# Shaping a minibinder against tubulin-specific chaperone A

The target was tubulin-specific chaperone A from Sphaeroforma arctica JP610, or possibly one domain of it. The site lay on its helices, where a largely nonpolar surface bordered acidic side chains.

Target sequence: MDSTLKAITIQTGVVKRLTRDMRMYTEEEVAEVKIYDQWKADGVDEYKLRQQANVVEETRAMIPHTKNRLDDQIESLAALLLVPGYEDTEQVKTAKEVLLLAQERADMVTK

Starting 80-residue binder: ESALDKEMKLVERVLKEGKSNAKQLQKLLNKLIVAEVLYSARRGGKVSPEIEKKFYETKAVAEKALKKQMKKEGIPINSQ

Predicted structure:
């Protein structure tokens, strides 16, 4: 495989994985908050409740950290897609779809 | 006005002001490229010749400014 197409394929995979990671942390936070709220309502021991709050805070911190990585990798992939001569390849078509979804996910954190 | 139009205007304004270091110019160039690629992707690769010409003109001016600033700061250009 052409070295440019190989680089596009690799970077597409990196962007796709980071996008999935951001979605995963968002889903984890929702689940962890649900547990916290249930335990608070049930009158669970205050020490145990505080430990669950720490779990939520740790997951929340991963989201902006992962967004910073995603923003950097979006930039890298976009630069590869400007290389002329590959416009009609399946690798570029896939990369464009992945970039659109990645940017949409990254933009959710800035709201 | 599209995100690409806004980014091209920002590049022109930043370059006119002439106050940016190489790191800032590199980031500006990177964001310009992302904006064009997303613009093209949303339109199935169909970008008018007018917009395409303006983009490449803007990119070329930014690249020249970046290379000039890198030389001024003693940064090797081949790292690009």
């Amino acid at each position: 495989m052409d070295s440019t197409l190989k680089a596009i394929t690799i970077q597409t995979g990196v962007v796709k994985r980071l996008t999935r990671d951001m979605r995963m942390y968002t889903e984890e936070e929702v689940a962890e908050v649900k547990i916290y709220d249930q335990w608070k309502a049930d009158g669970v021991d205050e020490y145990k409740l505080r430990q669950q709050a720490n779990v939520v805070e740790e997951t929340r911190a991963m989201i902006p950290h992962t967004k910073n990585r995603l923003d950097d990798q979006i930039e890298s992939l976009a630069a590869l897609l400007l290389v002329p001569g590959y416009e009609d390849t399946e690798q570029v078509k896939t990369a464009k779809e992945v970039l659109l979804l990645a940017q949409e996910r990254a933009d959710m954190v800035t709201k | 006005e599209s995100a690409l139009d806004k980014e091209m205007k920002l590049v022109e304004r930043v370059l006119k002001e002439g106050k940016s270091n190489a790191k800032q110019l590199q980031k500006l160039l990177n964001k310009l490229i992302v904006a064009e690629v997303l613009y093209s992707a949303r339109r199935g690769g169909k970008v008018s010749p007018e917009i395409e010409k303006k983009f490449y003109e803007t990119k070329a001016v930014a690249e020249k400014a970046l290379k000039k600033q890198m030389k001024k700061e003693g940064i090797p250009i081949n790292s690009q």

Nothing here was measured; every structure and every effect on binding was predicted by computation.

The binder's second helix supplied most of the starting contacts, from K27, which formed salt bridges with target D72 and E75, through to R42 beside target L100. From its third helix, F55 and K59 rested against target L82. Each round mutated the running best, initially this starting design.

## The middle of the second helix and its surroundings

Round 1 changed L to K at position 38, and predicted affinity fell sharply. Binder L38 had nestled against target L99, L100 and Q103, whereas the mutant had no reliable placement. A charge was probably costly beside those leucines.

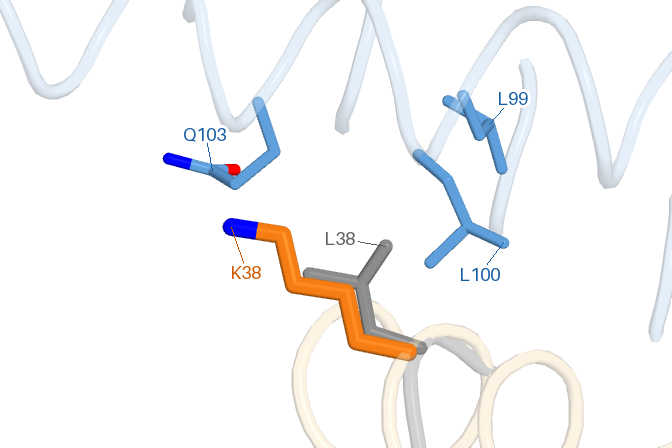
L to K at position 38, overlaid on the earlier pose near target L99, L100 and Q103, with the old side chain gray, the new one orange and target residues blue. The close-ups each come from a single predicted structure, whose polar contacts are dashed; a bond that most other predictions lack is treated as absent in the text.

Round 2 paired V to T at position 11 with N to S at position 78, leaving predicted affinity essentially unchanged. Neither binder position, in the first helix and a loop respectively, touched the target consistently before or after. The pair was not kept.

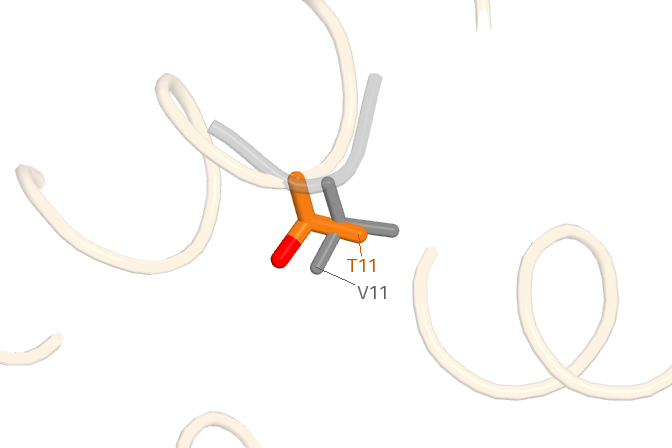
V to T at position 11, with no target residue near enough to draw.

In round 3, K to E at position 31 and V to I at position 34 gave much lower predicted affinity. Binder K31 had grazed target E75, while V34 had sat against target I74, E75 and A78. No convincing complex emerged. Repulsion from E75 or crowding by isoleucine could have been responsible.

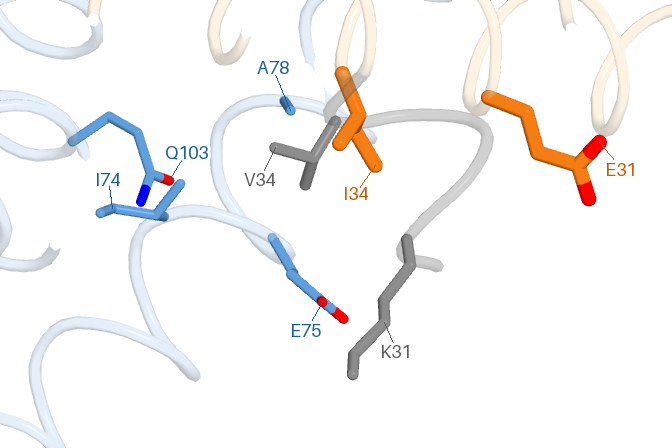
K to E at position 31 and V to I at position 34, with target I74, E75, A78 and Q103.

Round 4 changed V to M at position 37, and predicted affinity was far lower. Binder V37 had fitted against target A78, L81 and L82; with methionine, the binding arrangement became uncertain. Both side chains are nonpolar, suggesting that size or shape mattered.

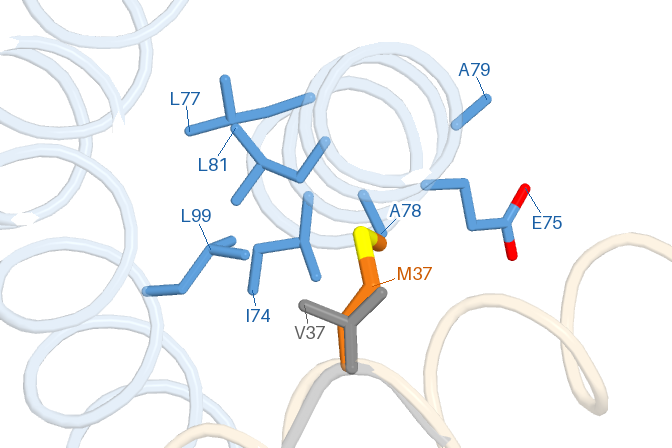
V to M at position 37, overlaid on the earlier pose near target A78, L81 and L82.

## The flanks of the central patch

Round 5 combined I to A at position 33 with A to G at position 41, and predicted affinity held about level. Binder A33 only brushed target A78 and L82, where isoleucine had packed, and G41 gave up alanine's contacts with target K96 and L100. Binder R42 also left L100. New contacts may have compensated: binder E36 and R43 met target L82, and R43 formed a salt bridge with target E87. The running best stayed.

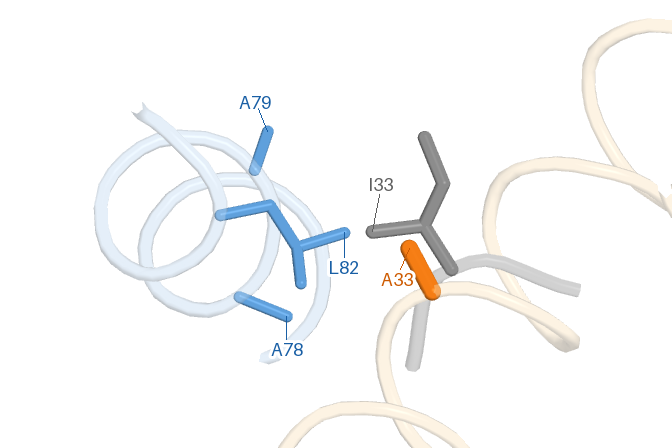
I to A at position 33, with target A78, A79 and L82.

Round 6 brought I to Y at position 33 and A to Y at position 41. Predicted affinity dropped steeply. The complex could no longer be placed with confidence, perhaps because a ring lacked room against target A78 and L82, or against K96 and L100.

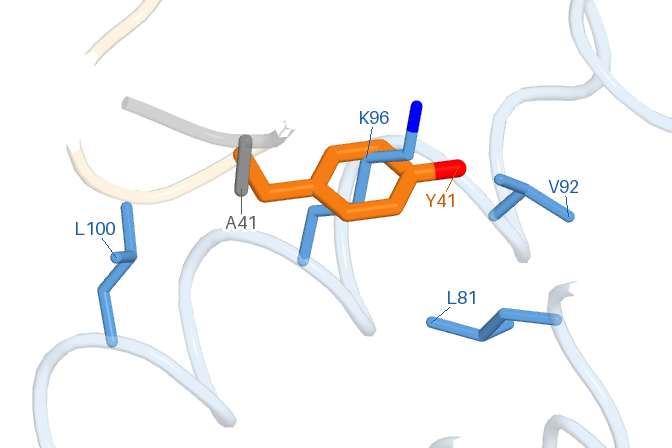
A to Y at position 41, overlaid on the earlier pose near target L81, V92, K96 and L100.

With I to F at position 33 and A to K at position 41, round 7 also had much lower predicted affinity. Again no dependable arrangement appeared. Phenylalanine may have crowded target A78, or lysine may have been repelled by target K96.

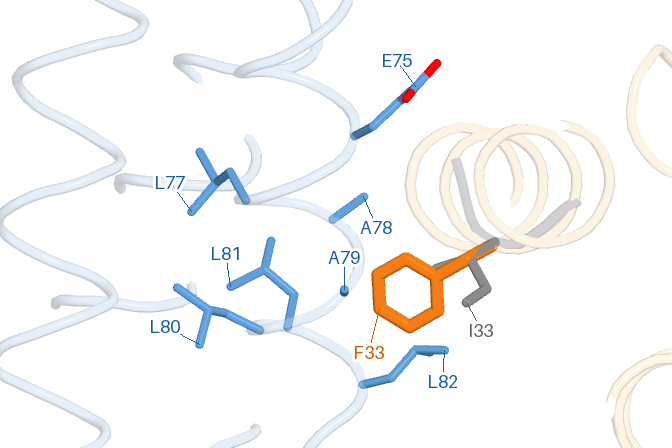
I to F at position 33, overlaid on the earlier pose near target A78, A79 and L82.

## The acidic edge and the leucine pair

Round 8 joined K to Y at position 27 with L to I at position 38, for a large loss of predicted affinity. The mutant's placement was unreliable. Tyrosine could not reproduce lysine's salt bridges to target D72 and E75, and isoleucine, which branches nearer the backbone, may have fitted target L99 and L100 poorly. Their effects could not be separated.

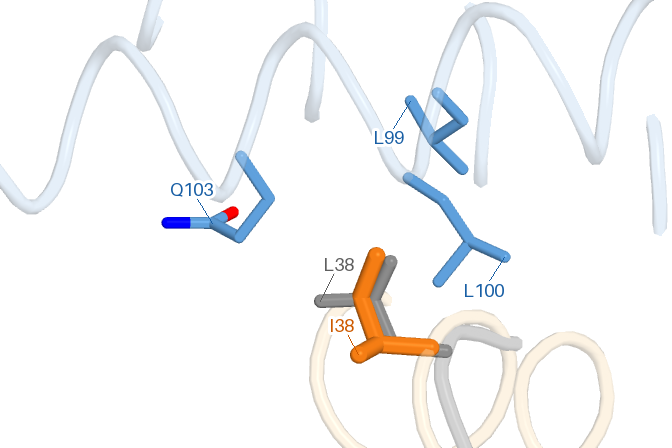
L to I at position 38, with target L99, L100 and Q103.

In round 9, V to D at position 34 and L to M at position 38 left predicted affinity far lower. No credible complex was found. Methionine kept position 38 nonpolar, while aspartate put a negative charge where valine had met target I74, A78 and acidic E75, a plausible but untested cause.

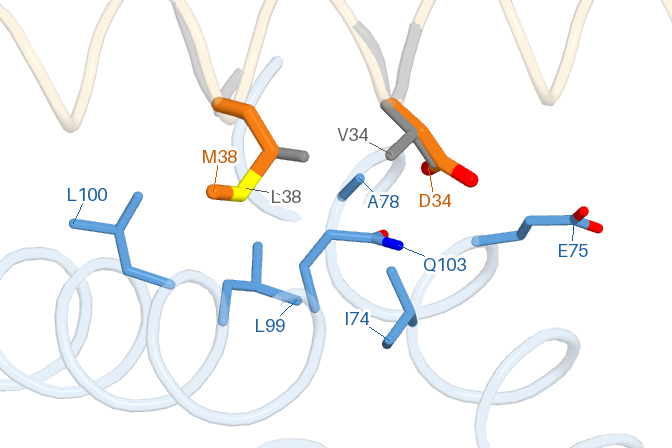
V to D at position 34 and L to M at position 38, overlaid on the earlier pose near target I74, E75, A78, L99, L100 and Q103.

## The connecting loop and the helices on either side

Round 10 changed K to N at position 46, and predicted affinity was higher. Neither side chain in this binder loop engaged the target steadily, so contacts did not explain the gain. The mutant became the running best.

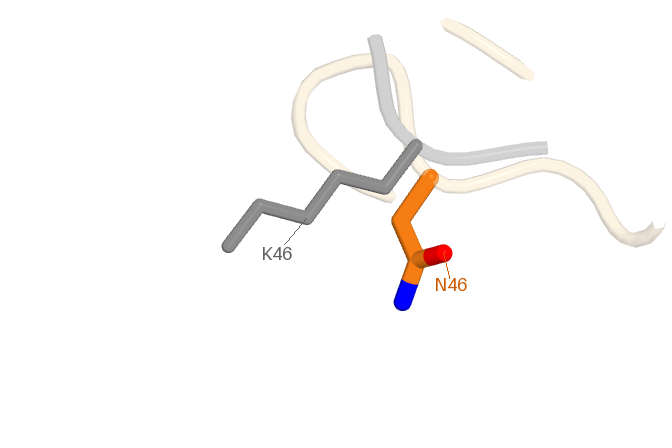
K to N at position 46, with no target residue near enough to draw.

Round 11 tried V to M at position 34, which lowered predicted affinity greatly. Valine's packing against target I74, E75 and A78 gave way to an uncertain arrangement. This single mutation suggested a space closely matched to valine, consistent with rounds 3 and 9.

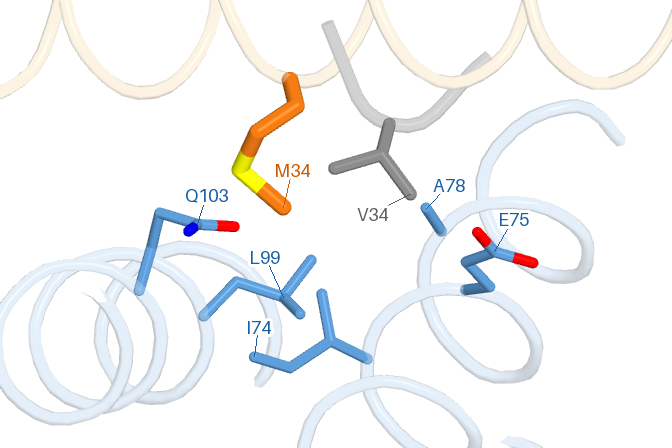
V to M at position 34, with target I74, E75, A78, L99 and Q103.

After K to I at position 59 in round 12, predicted affinity was much lower. Binder K59 had leaned on target L82 from the third helix, and the mutant had no trustworthy placement. Lysine's long, flexible hydrocarbon stem may have offered a reach that isoleucine lacked.

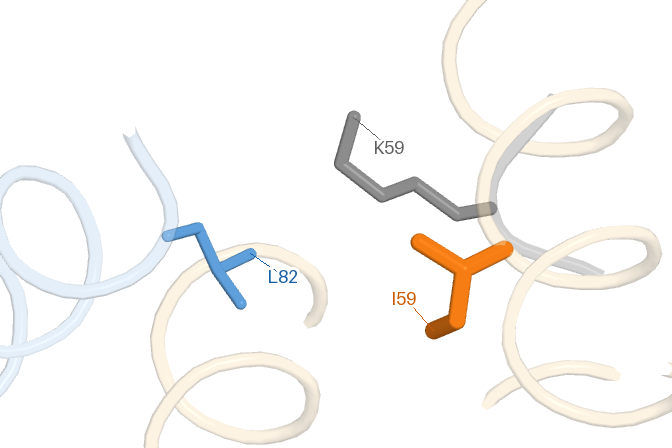
K to I at position 59, overlaid on the earlier pose near target L82.

Round 13 repeated L to K at position 38, now alongside binder N46, and predicted affinity again plunged. As in round 1, no reliable complex replaced leucine's fit against target L99, L100 and Q103.

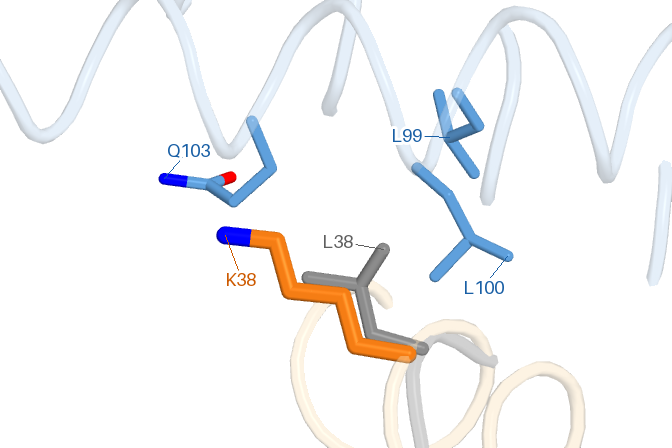
L to K at position 38, overlaid on the earlier pose near target L99, L100 and Q103.

## Around target L82 and L99

Round 14 changed I to R at position 33, giving far lower predicted affinity. Arginine still touched target L82 but met A79 instead of A78. Binder V37 gained target L99, and binder S40 hydrogen-bonded to target K96, yet binder F55 and K59 both lost L82. The long, charged side chain seemingly shifted the binder at the third helix's expense.

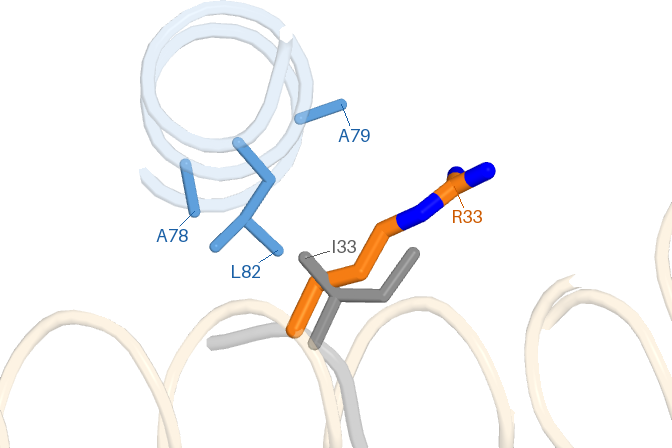
I to R at position 33, with target A78, A79 and L82.

Round 15 combined E to Y at position 36 with N to S at position 78, and predicted affinity rose greatly. Binder E36 had only skimmed target L82, whereas tyrosine packed against it, plausibly because a ring covers leucine better than a carboxylate does. Binder position 78 still made no consistent contact. This pointed toward tyrosine, although neither mutation was tested alone. Both entered the running best.

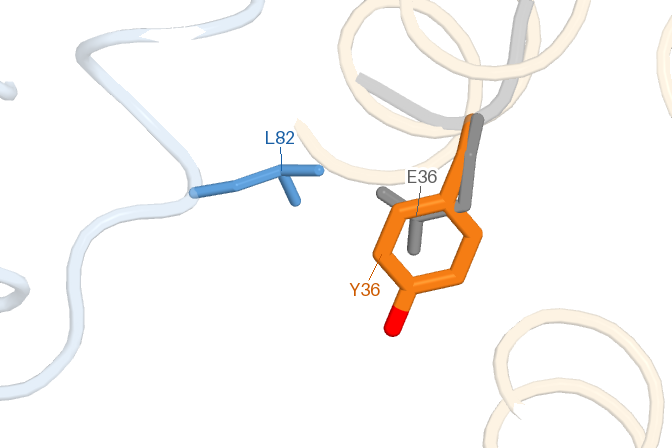
E to Y at position 36, with target L82.

In round 16, V to L at position 37 with Y to E at position 56 made predicted affinity much lower. Leucine retained valine's contacts with target A78, L81 and L82, and binder S40 gained a hydrogen bond to target K96. Binder position 56, in the third helix, lost its light touch on L82. Crowding at 37 or the missing ring at 56 could have mattered; the contacts did not settle it.

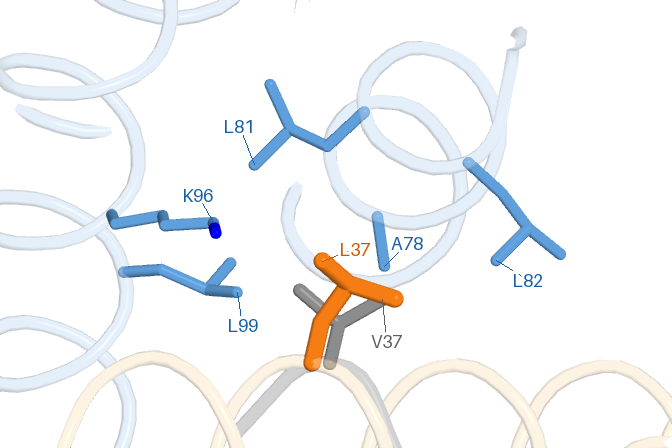
V to L at position 37, with target A78, L81, L82, K96 and L99.

Round 17 tested L to M at position 38 alone, and predicted affinity barely moved. Methionine preserved the contacts with target L99, L100 and Q103. That tolerance implicated aspartate in round 9, although the binder had since changed elsewhere. The running best kept leucine.

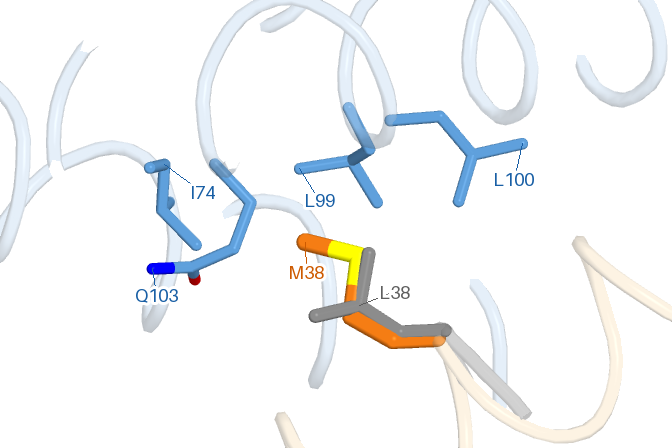
L to M at position 38, with target I74, L99, L100 and Q103.

## The whole interface

The best design came from round 15 and carried Y36, N46 and S78. Its predicted affinity was far higher than at the start, and its interface was confidently modelled, including a hydrogen bond from binder N30 to target E75.

Final binder: ESALDKEMKLVERVLKEGKSNAKQLQKLLNKLIVAYVLYSARRGGNVSPEIEKKFYETKAVAEKALKKQMKKEGIPISSQ

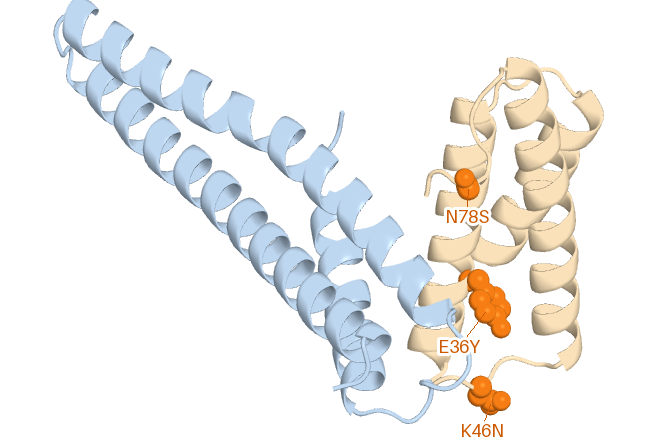
The final complex, with the target pale blue, the binder pale orange and side chains differing from the start as orange spheres.

The predictions favored a closely fitted nonpolar face on the binder's second helix: valine at 34 and 37 around target A78, and leucine or methionine at 38 against target L99 and L100. They favored covering target L82 with binder I33, Y36, F55 and K59. Binder K27 complemented target D72 and E75, though its contribution was never isolated, and N46 helped for unexplained reasons.

Binder positions 33 and 41 tolerated shrinking together, while every design that enlarged either fared much worse. The predictions argued against charge at 33, 34 or 38, larger side chains at 34 or 37, and isoleucine at 59.